# Substitutions in a nanobody designed against a bacteriocin immunity protein

The target was a bacteriocin immunity protein from Bacillota, and its site was a largely helical surface mixing hydrophobic, polar and charged side chains.

Target sequence: MEKDKEQLFYDALCEIADHVGDSLEKPISLSLLCLTHGISNDQKGKLFIGFNQVLNNNSYDDLVLEQFIEKAHKIAPQTTEFDKKVFVAFIKAFSINLIPELYPFSQTL

Starting nanobody (VHH): QLQLVESGGGLVQAGGSMRLSCAASRNVYDDLVGWHRQAPGKQRELVAKIIREYIDPADSVKGRFTISRDNTKNTVYLQMNSLKVEDTAVYYCAAYHWSWEQWYWGQGTQVTVSS

Folding the sequences together gives this model.
């Protein structure tokens, strides 16, 4: 994709996301959140697997955010630089796009 | 309105193989589709799920069962290999309805593994 066309594509996505209310407080697009925070598509896929592992290996009542943070740090070391608000936004975005089992936990955050 | 129809169950000897099919009434690439099973006296458990290119098999069947999809047929498959008597269960296809925030279930298909 041409560099000029890439910029138009990115701007169009951001414009649409703004109009639908996508924000850190109400994240809607997981893929756009990945783009804006330097998470690759490969890392997104590995995070999908890793977050499902946390869910599968723990009862719902025992879930804590730190379990997901630890998994993410191993898969995507750049997440060590995320503040809590950004990481919570990722959990919420995963819960409404790829992992609906995560949604009840995401609402406690 | 999404409809799911399971097929392919039946009797199979331990060590054998079987493929279950879940025919959907529309394309389900962007839907979370899963296979679950319920053995007699047990709780229903997730076996594997698929959404887009992402696959998550349960640890209990990892390496033996494979979930896949054929988008040209709107069909999700569960390939079951190295079957064990403990795999005997009713197997359900399910899809998550994002807008209703709940799972839609098929009627189930019986898989019986004999020793």
């Amino acid at each position: 994709m041409e560099k000029d066309k890439e910029q138009l594509f990115y701007d169009a996505l951001c414009e649409i996301a703004d109009h639908v209310g996508d924000s850190l407080e109400k994240p809607i697009s997981l893929s756009l959140l990945c783009l804006t925070h330097g998470i690759s598509n490969d890392q997104k896929g590995k995070l999908f697997i890793g977050f499902n592992q946390v869910l599968n290996n723990n009862s719902y009542d025992d879930l804590v955010l730190e379990q997901f943070i630890e998994k993410a740090h191993k898969i995507a070391p750049q997440t060590t630089e995320f503040d809590k608000k950004v990481f919570v936004a990722f959990i919420k975005a995963f819960s409404i796009n790829l992992i609906p089992e995560l949604y009840p936990f995401s609402q406690t955050l | 309105q999404l409809q799911l129809v399971e097929s392919g169950g039946g009797l199979v000897q331990a060590g054998g193989s079987m493929r279950l099919s879940c025919a959907a009434s529309r394309n389900v690439y962007d839907d979370l589709v899963g296979w679950h099973r319920q053995a007699p006296g047990k709780q229903r458990e997730l076996v594997a799920k698929i959404i887009r290119e992402y696959i998550d098999p349960a640890d209990s069947v990892k390496g033996r069962f494979t979930i896949s999809r054929d988008n040209t047929k709107n069909t999700v498959y569960l390939q079951m290999n190295s079957l064990k008597v403990e795999d005997t269960a009713v197997y359900y296809c399910a899809a998550y309805h994002w807008s209703w925030e709940q799972w839609y279930w098929g009627q189930g298909t019986q898989v019986t593994v004999s020793s």

The site spanned two target segments, N41 to N57 and S95 to E101. Numbering is sequential along each chain and follows no antibody scheme. All structures and binding effects were computed and would need confirmation by experiment.

## 1. P57Y/W98F

Binder P57 in CDR2 had no stable target contact, while W98 in CDR3 rested against target I96, N97, L98 and P100. With P57Y/W98F, predicted binding got better. F98 kept those partners and Y57 made no lasting contact, so neither substitution could be credited alone. This variant became the current lead.

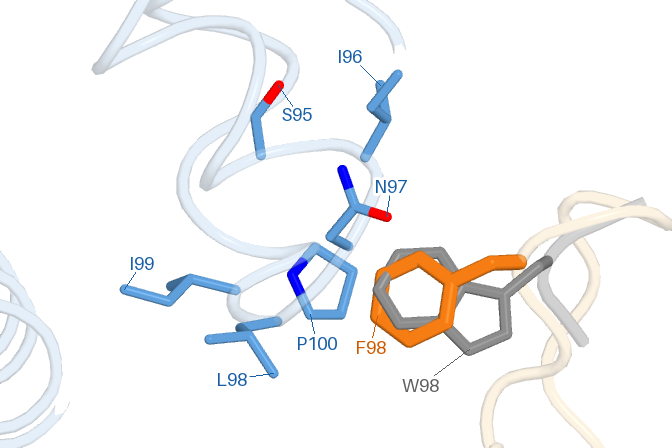
W98F beside target I96, N97, L98 and P100, with the old side chain gray, the new one orange and target residues blue. Each close-up shows one of several predicted models, with close polar atoms joined by dashes; the discussion ignores those that don't recur across predictions.

## 2. L32S

Binder L32 in CDR1 lay against target P100. The modelled interaction of the L32S variant gained strength over the current lead. S32 still touched P100, and binder K49 regained the packing against target E101 seen in the starting design. A small polar residue may fit better near this charged pair. L32S was retained.

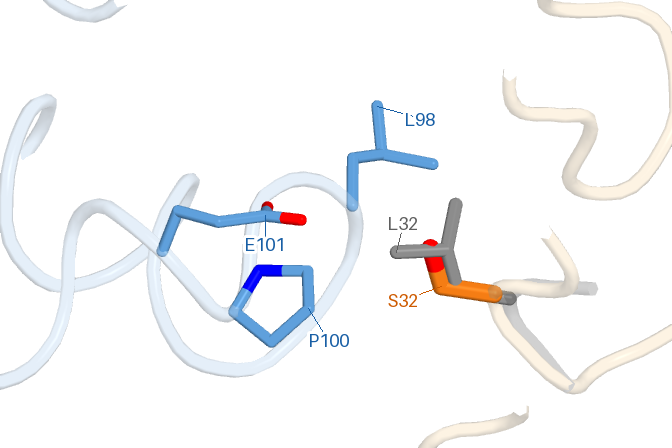
L32S beside target L98, P100 and E101.

## 3. K49M/Y54K

In CDR2, K49 formed a salt bridge with target E101 and a hydrogen bond to N52. Binder Y54 hydrogen-bonded to target K44 and contacted G45, F48 and L98. If K49M/Y54K were made, binding would be expected to suffer severely. No reliable complex was obtained. Methionine cannot form the salt bridge, and lysine might repel target K44, but these effects were not separated.

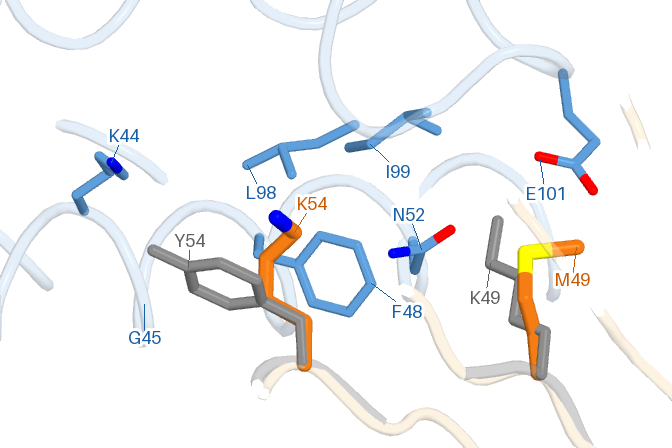
K49M/Y54K overlaid on the lead's pose, near target K44, F48, N52 and E101.

## 4. D56F

Binder D56 in CDR2 touched target F48 and N52 and hydrogen-bonded to target N56. After D56F, predicted binding deteriorated sharply. The binder could not be placed with confidence, leaving no contacts to explain the result.

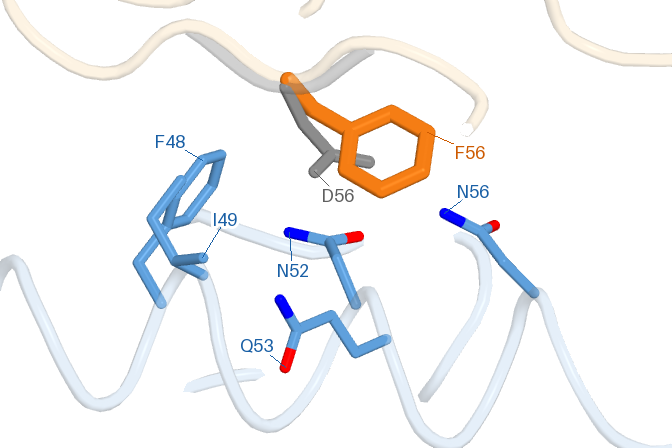
D56F overlaid on the lead's pose, near target F48, N52 and N56.

## 5. R52S

Binder R52 in CDR2 only grazed target N97 and L98. For the binder carrying R52S, the computed association was disfavored relative to the current lead. S52 had no persistent contact, suggesting that arginine's longer reach contributed something.

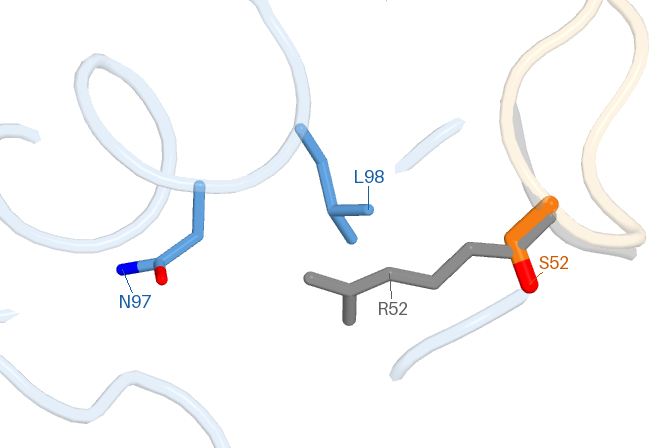
R52S beside target N97 and L98.

## 6. R52Y/D56Y

Tyrosines replaced binder R52, which brushed target N97 and L98, and binder D56, which met target F48, N52 and N56. Predicted binding got much worse. No dependable pose emerged, and the loss could not be assigned to either substitution.

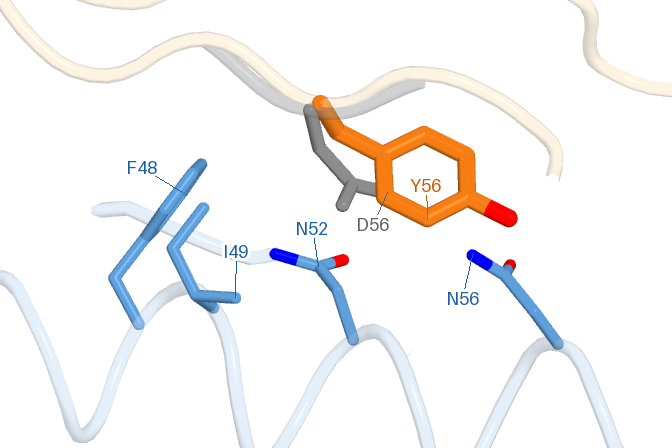
D56Y overlaid on the lead's pose, near target F48, I49, N52 and N56.

## 7. F98T/W103K

In CDR3, F98 covered target I96, N97, L98 and P100, while W103 lay against target P100 and E101. The modelled interaction of F98T/W103K lost considerable strength against the current lead, and its geometry was uncertain. Removing both rings may have left too little packing around P100.

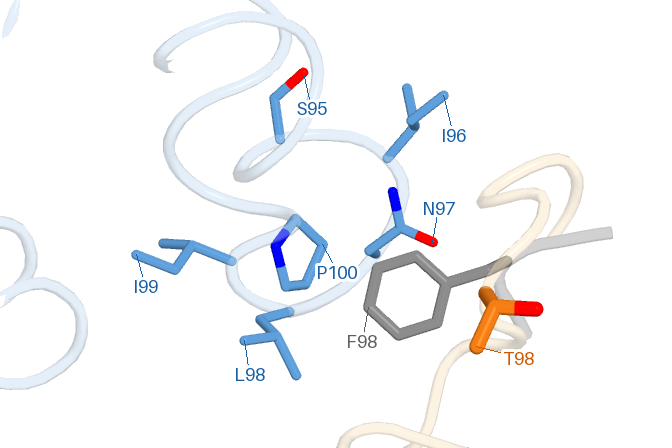
F98T overlaid on the lead's pose, near target I96, N97, L98 and P100.

## 8. Y54I/D56M

Binder Y54 and D56 both touched target F48 and hydrogen-bonded to target K44 and N56, respectively. Y54I/D56M was predicted to compromise binding greatly, and gave no trustworthy pose. Losing the tyrosine ring and hydroxyl was a plausible cause, although this variant did not isolate it.

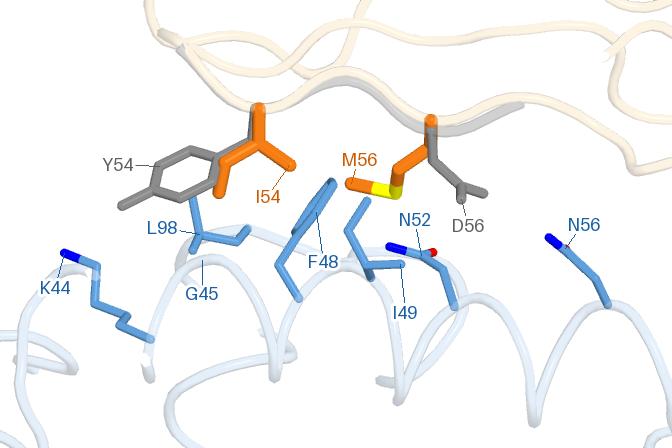
Y54I/D56M overlaid on the lead's pose, near target K44, F48, N52 and N56.

## 9. K49H/Y96F

Binder K49 engaged target N52 and E101, and Y96 in CDR3 rested on target P100. After K49H/Y96F, computed binding deteriorated markedly, with no reliable placement. Histidine, shorter than lysine and mostly neutral, probably could not sustain the salt bridge, though Y96F was not assessed separately here.

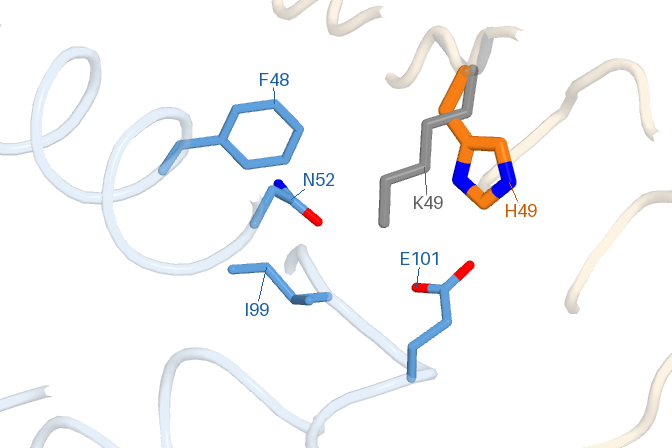
K49H overlaid on the lead's pose, near target F48, N52 and E101.

## 10. H97D

Binder H97 in CDR3 had no stable contact with the target. With H97D, the predicted association was favored over the current lead. D97 also lacked a lasting partner, so direct contacts did not explain the gain. H97D was carried forward.

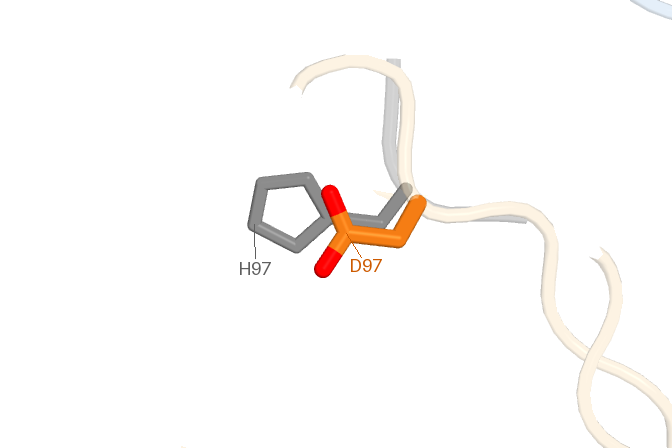
H97D, with no target residue near enough to be shown.

## 11. F98N

Binder F98 sat against target I96, N97, L98 and P100. With F98N, predicted binding got worse. N98 only skimmed I96 and N97, and the likely cost was packing lost at L98 and P100 with nothing to replace it.

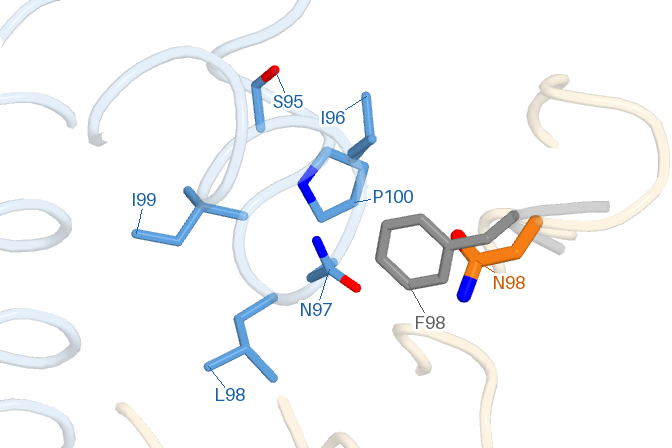
F98N beside target I96, N97, L98 and P100.

## 12. K49H/Y57S

Binder K49 bonded with target N52 and E101, whereas Y57 lightly touched target N56. The modelled interaction of K49H/Y57S was far weaker than that of the current lead, and no credible complex formed. All three variants lacking K49 had fared badly, which pointed to the salt bridge, although each carried a second substitution.

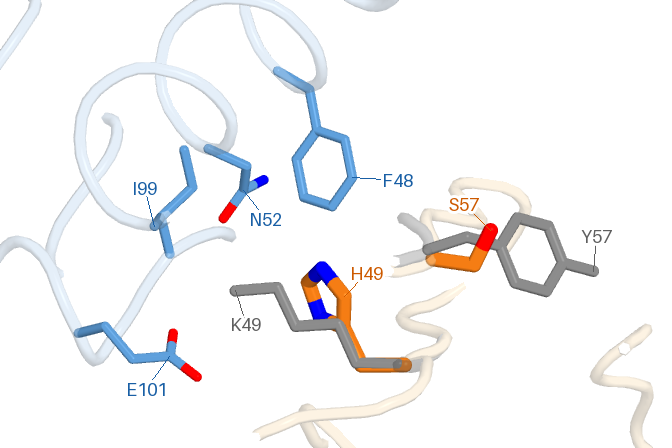
K49H/Y57S overlaid on the lead's pose, near target F48, N52 and E101.

## 13. Y54S

Binder Y54 hydrogen-bonded to target K44 and lay across G45, F48 and L98. If Y54S were made, binding would be expected to fall steeply. The pose was unresolved. Serine keeps a hydroxyl but probably lacks the length to reach K44 and the surface to cover the hydrophobic residues.

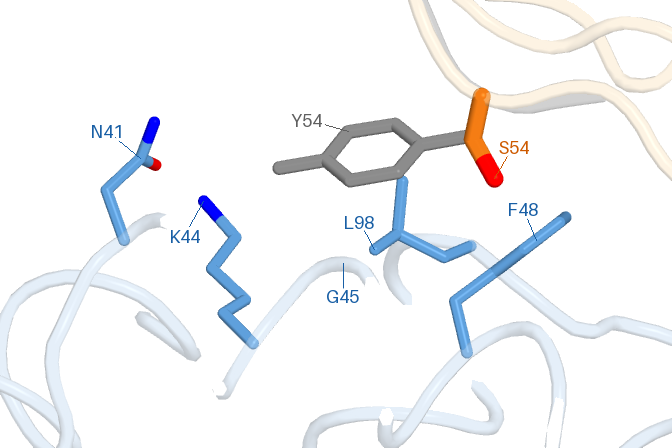
Y54S overlaid on the lead's pose, near target K44, G45, F48 and L98.

## 14. F98S

F98S removed the binder ring that contacted target I96, N97, L98 and P100. Predicted binding remained comparable. S98 touched target P100 and Y103, binder S32 gained a hydrogen bond to target E101, and binder Y96 reached target E101 and P104, while binder W103 left P100. This rearrangement may have offset the missing ring. The current lead kept F98.

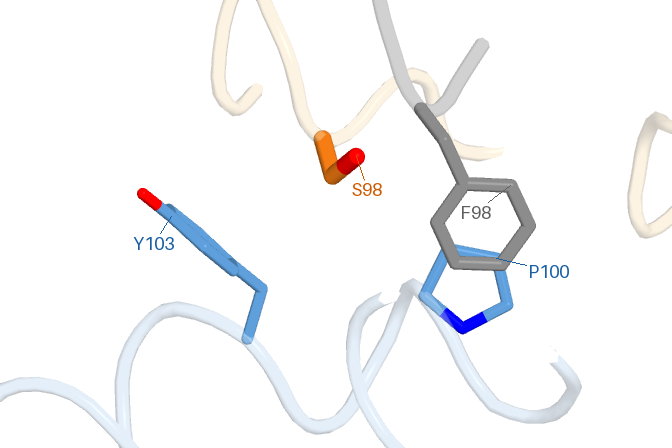
F98S near target P100 and Y103, with the earlier binder overlaid on the new pose.

## 15. Y96F

Binder Y96 rested on target P100. For the binder carrying Y96F, the computed association was on par with the current lead, which was kept. F96 preserved the contact, so the hydroxyl appeared dispensable. This also made K49H the likelier cause of the loss in variant 9.

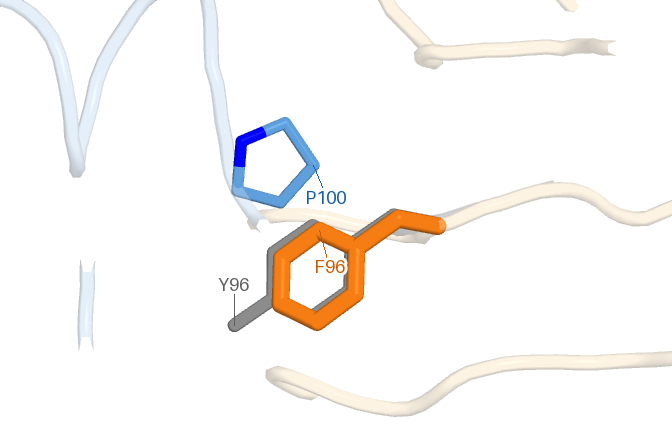
Y96F beside target P100.

## 16. I51Y

Binder I51 in CDR2 nestled against target F48 and L98. With I51Y, predicted binding got far worse, and the binder found no convincing position. The larger, more polar tyrosine may not have fitted this hydrophobic spot.

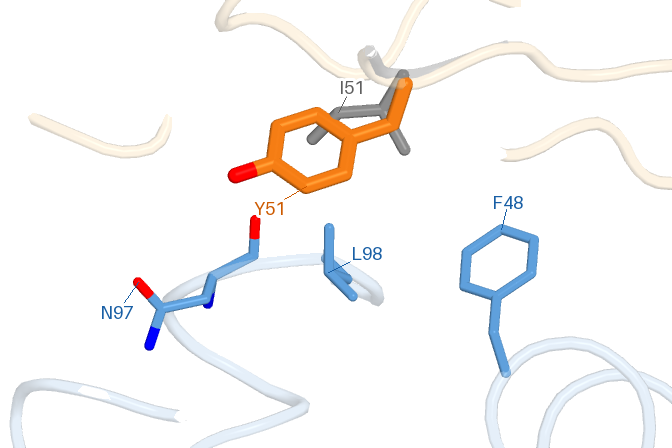
I51Y overlaid on the lead's pose, near target F48, N97 and L98.

## 17. D56F

D56F was tried again, now alongside H97D. Binder D56 still touched target F48 and N52 and hydrogen-bonded to target N56. The modelled interaction gained greatly in strength over the current lead, and the substitution was retained. F56 gave up the hydrogen bond but spread across target F48, I49, N52, Q53 and N56, probably burying more of the helix face. This design differed from variant 4 only by H97D, and the contacts did not explain the opposite outcomes.

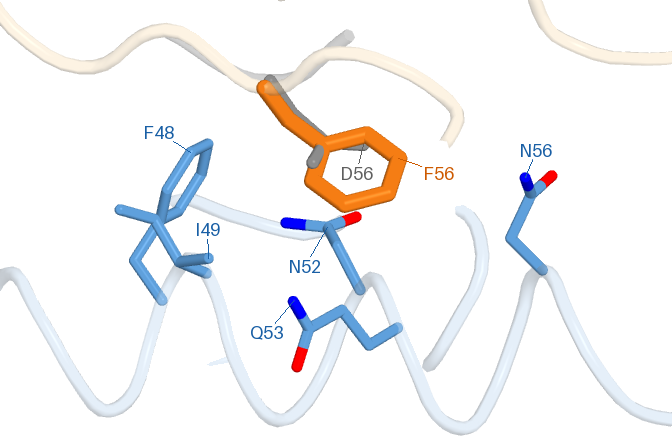
D56F beside target F48, I49, N52, Q53 and N56.

## The resulting design and the target's preferences

The best design carried L32S/D56F/P57Y/H97D/W98F. It was predicted to bind far better than the starting nanobody, with a confidently modelled interface.

Final sequence: QLQLVESGGGLVQAGGSMRLSCAASRNVYDDSVGWHRQAPGKQRELVAKIIREYIFYADSVKGRFTISRDNTKNTVYLQMNSLKVEDTAVYYCAAYDFSWEQWYWGQGTQVTVSS

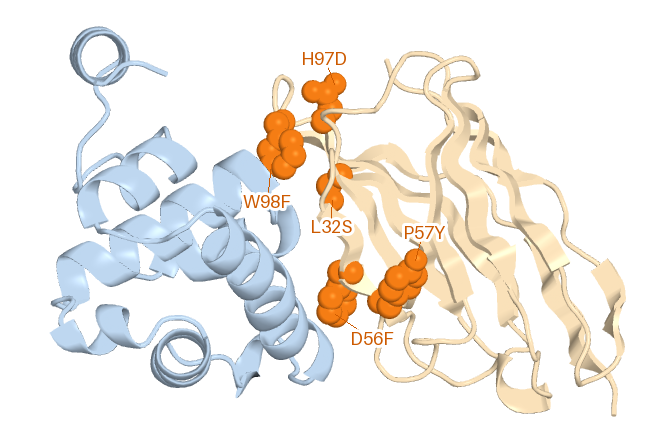
The final complex, with the target pale blue, the binder pale orange and side chains that differ from the start as orange spheres.

The predictions favored a CDR2 that covered target F48 and its neighbors with a compact hydrophobic residue at binder position 51, tyrosine at 54 and phenylalanine at 56, the last only in the presence of binder D97. Polar contacts flanked this patch: binder Y54 reached target K44, and the long, positive K49 reached target N52 and E101.

Around target P100, they favored a small residue at binder position 32 beside aromatic rings at 96, 98 and 103, although W103 was never tested alone. Position 96 accepted tyrosine or phenylalanine, and 98 tolerated serine when the contacts rearranged. The predictions argued against tyrosine at binder position 51, serine at 52 or 54, asparagine at 98 and, on evidence from paired substitutions, removal of the charge at 49.